Mutations in a nanobody designed against Q9P4D8

Target, UniProt Q9P4D8: MDFMKPETVLDLGNIRDALVRMEDTIIFNFIERSQFYASPSVYKVNQFPIPNFDGSFLDWLLSQHERIHSQVRRYDAPDEVPFFPNVLEKTFLPKINYPSVLASYADEINVNKEILKIYTSEIVPGIAAGSGEQEDNLGSCAMADIECLQSLSRRIHFGRFVAEAKFISEGDKIVDLIKKRDVEGIEALITNAEVEKRILDRLLEKGRAYGTDPTLKFTQHIQSKVKPEVIVKIYKDFVIPLTKKVEVDYLLRRLEDEEDDDATQKSGGYVDRFLSSGLY

Starting nanobody: QVQLVESGGGLVQAGGSLRLSCAASGFTFSSYAMAWFRRAPGKEREFVAAIYSSGGSTFYTDSVKGRFTISRDHAKNTVSLQMNSLRPEDTAVYYCAKDWGYEDTYFDYWGQGTRVTVSA

Modelled complex:
């Protein structure tokens, strides 16, 4: 997938390949985080005397990470969504002009506050090695948390690309539902129970394979507390529902990009604009 | 309405070659993965090959690797299966299938099939 080539980004095969690889990244990050105790002090507001900051240690560390990375164009990329949009700074590198693949409001579709809340309250307790503190490893623990959060954010917000691809492919059906503001109809159109079952079954298989992989056996003996069923439950209860929320929220607004040019609409969709207009 | 029409089947001698074609209409062809399946007499339908729309990702069942090549032509909305070094066990009805799934595979439409017979 190359964000400089729009035709590669909205390809279902490339989208699926990206989503499948994000599963491996998420599972690996959960296994790495499982090496640490829950360490609730990492998430407590003002637990540490951080100068000029009101928040948790994780909040501070992630916000600084995002501020620095914005200066090197990380959040200029279409697939990166910040947890702290207000800390982003102007890049000092030459700007990359990515072709417009997503709708103009795509950066406003952001569920990272919900992800952070669910991660600290539900995911960490489910995957941590134990319920206590690990004061000697607070920085390493928080860095593992950042990897988990960023991989979850990327996976969930990739729903914007899925939604745009679906809009292009299913245009007439989706347009009618958007005009009616039929949220349930849009959710039904984007949902396939057989696909969701295959995702959960694949996650269960991957979780078991990580437990039996010879290259992971030494670390997996320590990581035996992260059951494959916990990973499946996190996907079923949080990742899949939040991804659907992102897709629905994206689709409900999709006609906003078409309204300014309705009189001159070219063939009725992004693919038609891309193929017929020569812009991409 | 989605339509998939296979062609290019026929009788061929073992060791020979055959090229199957599938004409697709009624959907945005470039957005979907395409696959070939086959059904031998009295057997279940089995996966043969699949191709994603860009990036050239292809997948093959083990029994056809190195002998069969799947390809697609976005300008003509066709998917093709080049079958080389054919064996009698390749005798089957070959079906073109369209993938629906965004997060994983789900074949929602199928062609009527084209018969391939490989004689000894």
């Amino acid at each position: 997938m190359d964000f400089m080539k729009p035709e590669t980004v909205l390809d279902l095969g490339n989208i699926r390949d990206a989503l499948v690889r994000m599963e491996d990244t998420i599972i690996f990050n959960f296994i790495e985080r499982s090496q640490f105790y829950a360490s609730p002090s990492v998430y407590k507001v003002n637990q540490f005397p951080i100068p000029n900051f009101d928040g948790s240690f994780l909040d501070w560390l992630l916000s600084q990470h995002e501020r620095i990375h914005s200066q090197v164009r990380r959040y200029d990329a279409p697939d990166e969504v910040p947890f702290f949009p207000n800390v982003l700074e102007k890049t000092f590198l030459p700007k990359i002009n990515y072709p417009s693949v997503l709708a103009s409001y795509a950066d406003e579709i952001n569920v990272n506050k919900e992800i952070l809340k669910i991660y600290t309250s539900e995911i960490v307790p489910g995957i941590a090695a134990g319920s206590g503190e690990q004061e000697d490893n607070l920085g390493s623990c928080a860095m593992a948390d950042i990897e988990c959060l960023q991989s979850l954010s990327r996976r969930i917000h990739f729903g914007r690309f899925v939604a745009e691809a679906k809009f292009i492919s299913e245009g007439d059906k989706i347009v009618d539902l958007i005009k009616k503001r039929d949220v349930e109809g849009i959710e039904a159109l984007i949902t396939n129970a057989e696909v969701e079952k295959r995702i959960l079954d694949r996650l269960l298989e991957k979780g078991r394979a990580y437990g039996t992989d010879p290259t992971l056996k030494f670390t997996q003996h320590i990581q035996s507390k992260v059951k494959p069923e916990v990973i499946v439950k996190i996907y079923k209860d949080f990742v899949i529902p939040l991804t659907k929320k992102v897709e629905v929220d994206y689709l409900l607004r999709r006609l906003e990009d078409e309204e300014d040019d309705d009189a001159t609409q070219k063939s009725g969709g992004y693919v038609d604009r891309f193929l017929s207009s020569g812009l991409y | 309405q989605v339509q998939l029409v296979e062609s290019g089947g026929g009788l061929v001698q073992a060791g020979g070659s055959l090229r199957l074609s599938c004409a697709a209409s009624g959907f945005t062809f470039s957005s979907y993965a395409m696959a070939w399946f086959r059904r031998a007499p009295g057997k279940e339908r089995e996966f043969v090959a699949a191709i994603y729309s860009s990036g050239g990702s292809t997948f093959y069942t083990d029994s056809v690797k190195g002998r069969f090549t799947i390809s697609r032509d976005h300008a003509k909305n066709t998917v093709s299966l080049q079958m080389n070094s054919l064996r009698p066990e390749d005798t089957a009805v070959y079906y073109c299938a369209k993938d629906w799934g965004y997060e994983d595979t789900y074949f929602d439409y199928w062609g009527q099939g084209t018969r391939v017979t490989v004689s000894a």

The target site was mostly helical, mixing charged residues such as Arg16, Lys166, Glu170 and Arg198 with nonpolar ones such as Leu12, Val162 and Val195. Numbering is sequential along each chain and follows no antibody scheme. All structures and binding outcomes were computed rather than measured.

Design 1 changed Tyr102 to Phe in the binder's CDR3, and the prediction was a large improvement. The starting nanobody had no reliable placement on the target. Phe102 now lay against target Val162, Lys166 and Ile190, with its backbone hydrogen-bonded to Arg16. Removing the hydroxyl probably let the ring settle among nonpolar atoms without burying a polar group. This became the running best.

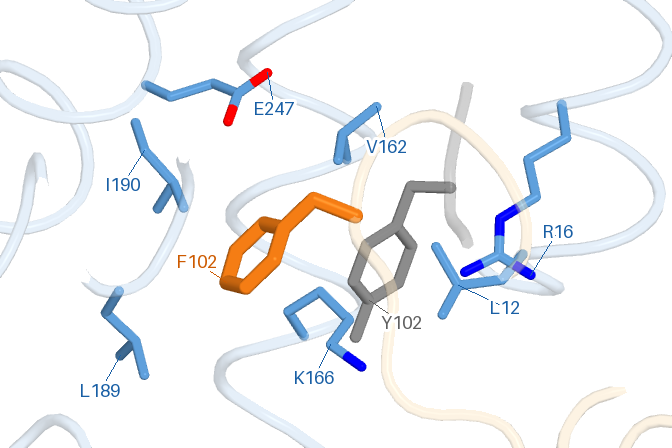
Tyr102 to Phe, with the old side chain gray, the new one orange and target residues, including Arg16, Val162, Lys166 and Ile190, blue. Each close-up shows one of several predicted models, with close polar atoms joined by dashes; only those that persist from model to model count as bonds in the text.

With Ser54 to Asn, Gly55 to Asn, Trp100 to Glu, Glu103 to Tyr and Thr105 to Gln, design 2 was predicted to bind far less tightly than the running best. Previously, Trp100 had rested on target Leu189, and binder Glu103 had formed a salt bridge with target Arg155. The new binder could not be placed reliably, and no single mutation could be blamed.

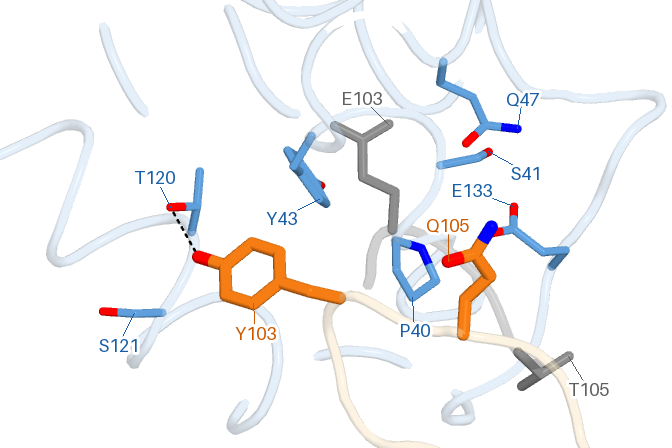
Glu103 to Tyr and Thr105 to Gln near target Pro40, Tyr43 and Gln47, with the old binder overlaid on the new pose.

For design 3, Tyr32 to His, Trp100 to Tyr and Glu103 to Gln, the computed result was much poorer binding. Binder Tyr32 had hydrogen-bonded to target Glu170, but no dependable pose remained. Smaller rings or the lost negative charge may have been responsible. Design 1 remained the running best.

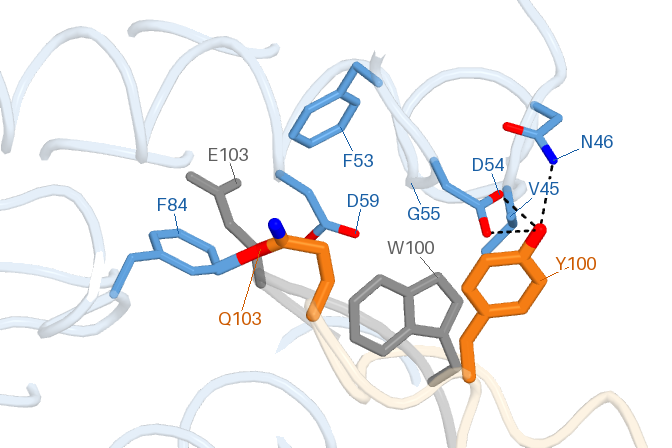
Glu103 to Gln and Trp100 to Tyr near target Phe53, Asp54 and Phe84, with the old binder overlaid on the new pose.

In design 4, the mutations Ala50 to Tyr, Ser57 to Arg, Phe59 to Asp, Asp104 to Glu and Tyr109 to His enhanced predicted affinity. In CDR2, Tyr50 gained a hydrogen bond to target Arg16, while Asp59 gave up the phenylalanine's packing on target Gly13. Ser57 had bonded to target Asp11, whereas Arg57 reached the target's Gly13 backbone and paired with its Asp17.

In CDR3, Glu104 kept the salt bridge to target Arg202, traded the one to Arg198 for packing and lost a backbone bond to Arg16. Binder Thr105 gained a hydrogen bond to that same Arg16. Longer side chains plausibly improved polar pairing, although none was tested alone. All were carried forward in the new running best.

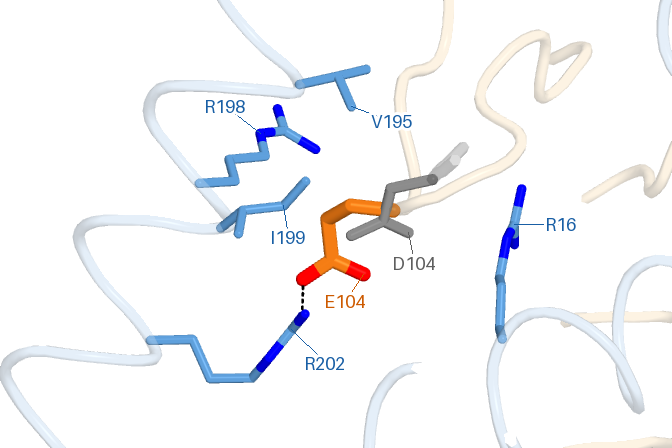
Asp104 to Glu with target Arg16, Arg198 and Arg202.

Taking on Tyr32 to Ser and Trp100 to Gln in design 5 brought a large predicted loss of binding. Ser32 lost the tyrosine's hydrogen bonds to target Ser169 and Glu170, and Gln100 replaced packing on target Asn192 with a hydrogen bond. Binder Thr105 also let go of target Arg16. Smaller polar groups apparently could not stand in for this pair of rings.

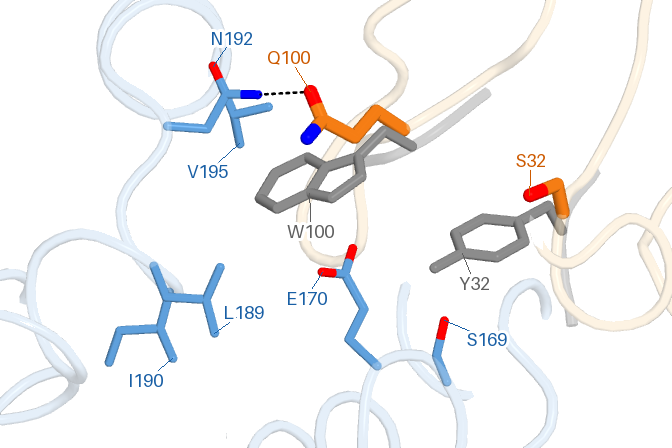
Trp100 to Gln and Tyr32 to Ser with target Ser169, Glu170 and Asn192.

Design 6, Ser30 to Arg and Asp59 to Glu, amounted to a neutral change in the prediction. Neither position held a steady target contact before or after, which probably explains the tolerance. Design 4 remained the running best.

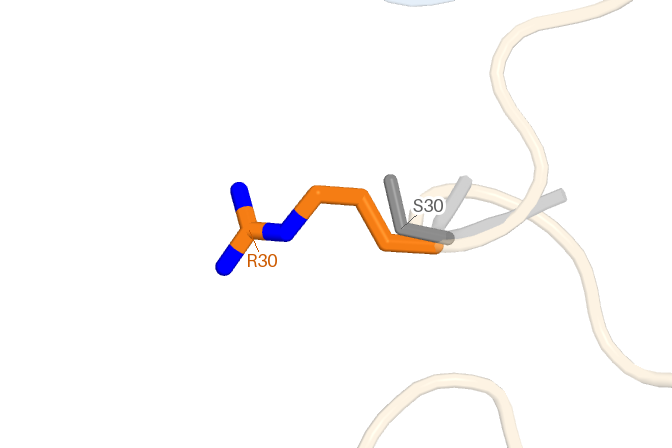
Ser30 to Arg, with no target residue close enough to draw.

With Ser30 to Arg, Ala33 to Gly and Asp59 to Glu, design 7 was expected to bind less tightly. Only Gly33, in CDR1, distinguished it from design 6. Neither alanine nor glycine there held a target contact, yet binder Tyr50 and Gly101 lost their bonds to target Arg16, and binder Phe102 shifted from target Leu12 to Val162. Glycine may have loosened the support for neighbouring loops.

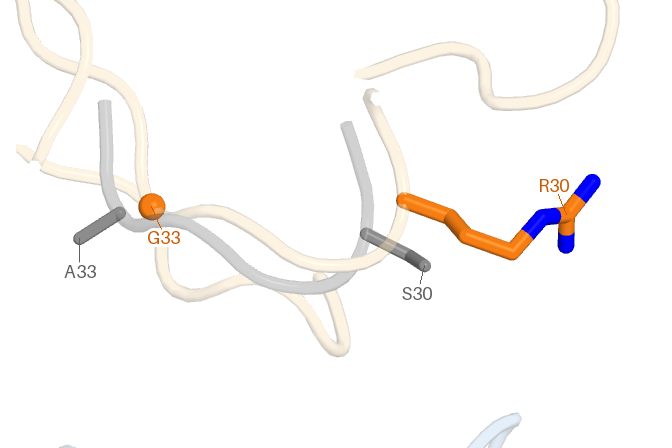
Ser30 to Arg and Ala33 to Gly, with no target residue close enough to draw.

For design 8, Ser30 to Arg, Asp59 to Glu and Thr105 to Val, the outcome was far poorer predicted binding. Comparison with design 6 singled out Val105. Valine resembles threonine in shape but lacks its hydroxyl, and it merely packed against target Arg16 where threonine had hydrogen-bonded. Binder Gly101 also lost its bond to that arginine, which appeared to need polar partners.

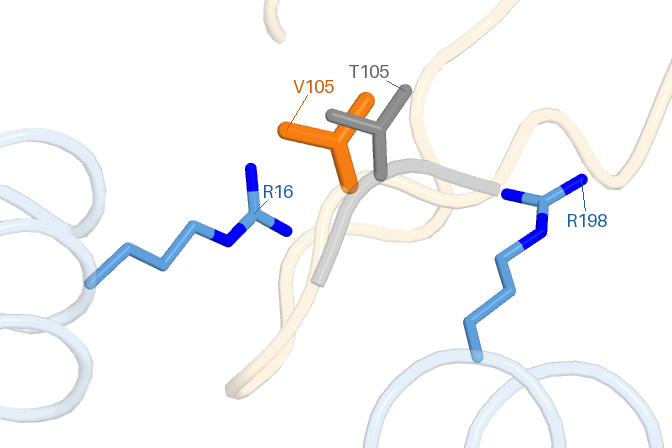
Thr105 to Val with target Arg16 and Arg198.

In design 9, the mutations Ser30 to Arg, Ala33 to Ser and Asp59 to Glu slightly enhanced modelled affinity. Ser33, the only difference from design 6, brushed target Leu12 where alanine had made no steady contact, and binder Glu103 gained packing on target Val195. Serine may have subtly adjusted the fit of the loops. This became the running best, with all three mutations retained.

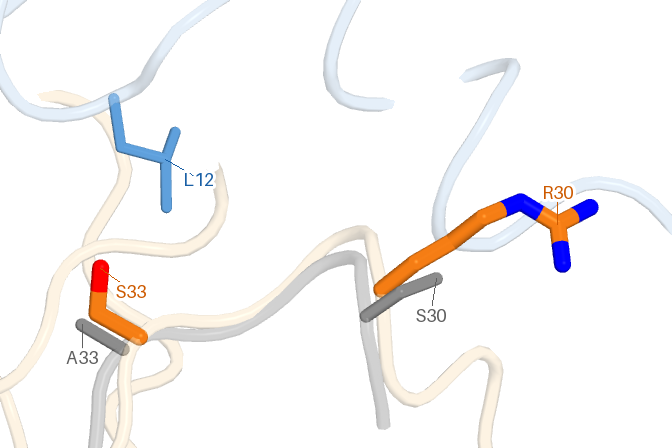
Ala33 to Ser and Ser30 to Arg with target Leu12.

Introducing Phe27 to Arg and Ser33 to Ala in design 10 led to a large loss of computed binding, and the binder no longer had a reliable pose. Ala33 had been tolerated in design 6, which implicated Arg27. Because Phe27 had no steady target contact, interface contacts did not explain this; its ring may have anchored CDR1 to the nanobody's core.

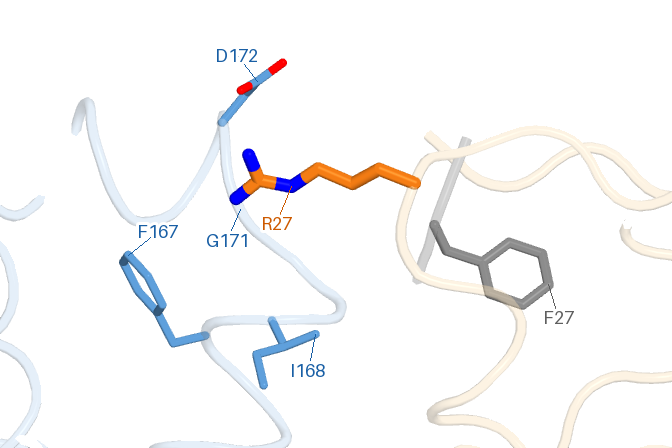
Phe27 to Arg near target Phe167, Ile168 and Asp172, with the old binder overlaid on the new pose.

Design 11, Thr28 to Lys and Ser33 to Gly, was a predicted setback. Lys28, like threonine, only grazed target Ile168 and Ser169, while Gly33 lost the light contact with target Leu12. As in design 7, binder Tyr50 and Gly101 released target Arg16, again suggesting that glycine unsettled the loops.

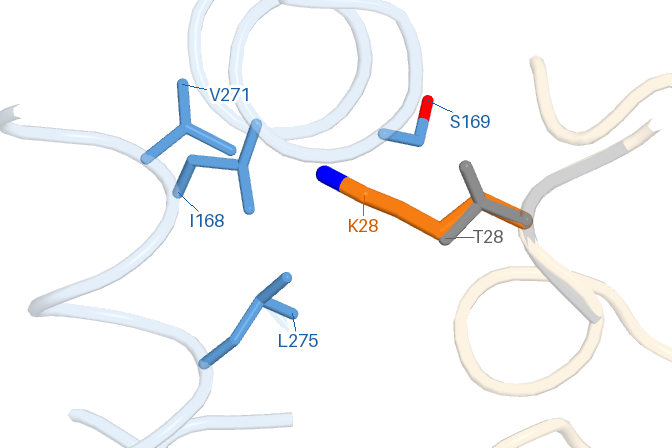
Thr28 to Lys near target Ile168 and Ser169, with the old binder overlaid on the new pose.

With Thr28 to Lys and Ser33 to Ala, design 12 was predicted to bind about as tightly as the running best, which it did not replace. Lys28 now bonded to the target's Ile168 backbone and leaned on its Ser169, while binder Glu103 lost contact with target Val195. The added contacts brought no net gain, and the comparison pointed to Gly33 as the liability in design 11.

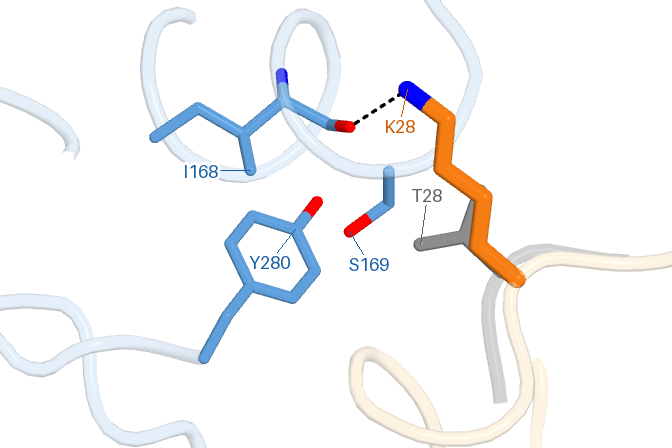
Thr28 to Lys with target Ile168, Ser169 and Tyr280.

For design 13, Tyr32 to Gln and Gly101 to Asp, the modelled result was much poorer binding. Gln32 lost the bond to target Glu170 and scarcely reached Ser169. Asp101 kept its backbone bond to target Arg16 and added packing on Val195, but binder Glu103 lost a salt bridge with target Lys166. The missing ring, crowding within CDR3 or both could have been responsible.

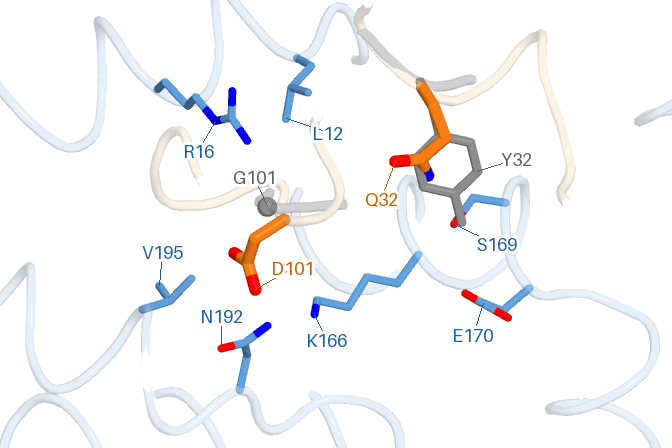
Gly101 to Asp and Tyr32 to Gln with target Arg16, Lys166, Ser169, Glu170 and Val195.

Adopting Ser33 to Ala and His109 to Tyr in design 14 produced a predicted loss of binding. Ala33 gave up the faint contact with target Leu12, and neither residue at binder position 109 engaged the target, so contacts explained little. Since alanine had cost little before, Tyr109 may have contributed indirectly.

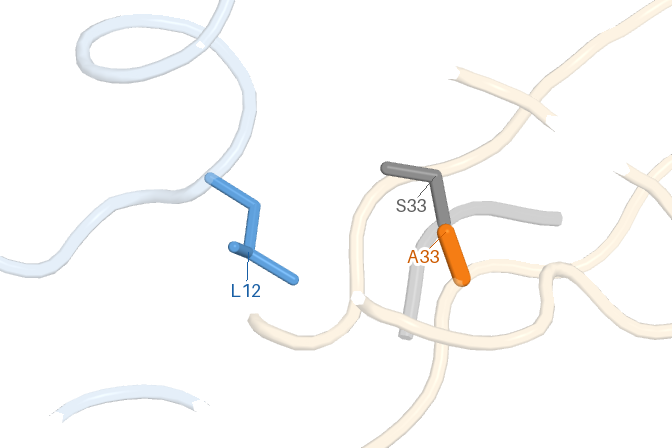
Ser33 to Ala with target Leu12.

Design 9 was the best overall, predicted to bind far better than the starting nanobody, with moderate confidence in its interface. It carried the new residues Arg30, Ser33, Tyr50, Arg57, Glu59, Phe102, Glu104 and His109.

Final nanobody: QVQLVESGGGLVQAGGSLRLSCAASGFTFRSYSMAWFRRAPGKEREFVAYIYSSGGRTEYTDSVKGRFTISRDHAKNTVSLQMNSLRPEDTAVYYCAKDWGFEETYFDHWGQGTRVTVSA

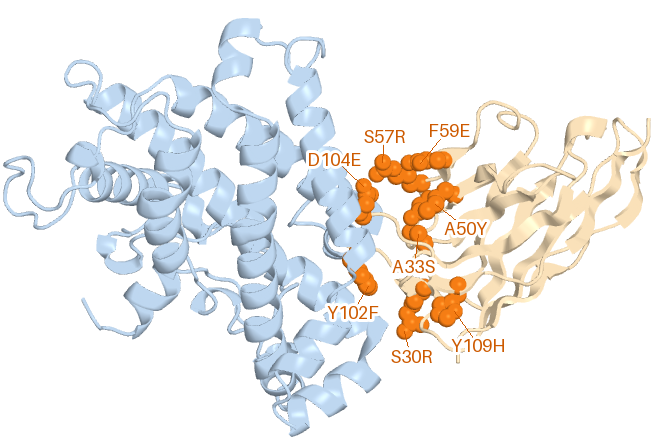
The final complex, with the target pale blue, the binder pale orange and side chains that differ from the start as orange spheres.

The predictions favored a binder led by CDR3, with a nonpolar ring at position 102, finally seated against target Leu12, Ala165, Lys166 and Ser169, and a hydroxyl at binder position 105 for target Arg16. Binder Tyr50, Asp99 and the Gly101 backbone completed the polar network around that arginine. The favored model also paired binder Arg57, Glu103 and Glu104 with target Asp17, Lys166 and Arg202, respectively. Among the binder's other rings, Tyr32 met target Ser169 and Glu170, while Trp100 and Tyr106 covered target Asn192 and Val195. These charged and aromatic residues were not tested individually.

Behind the interface, the predictions favored Phe27, serine or nearly equally alanine at position 33, and possibly His109. They disfavored Tyr102, Val105, Gly33 and Arg27 in the binder, along with every tested combination that replaced Tyr32, Trp100 or Glu103.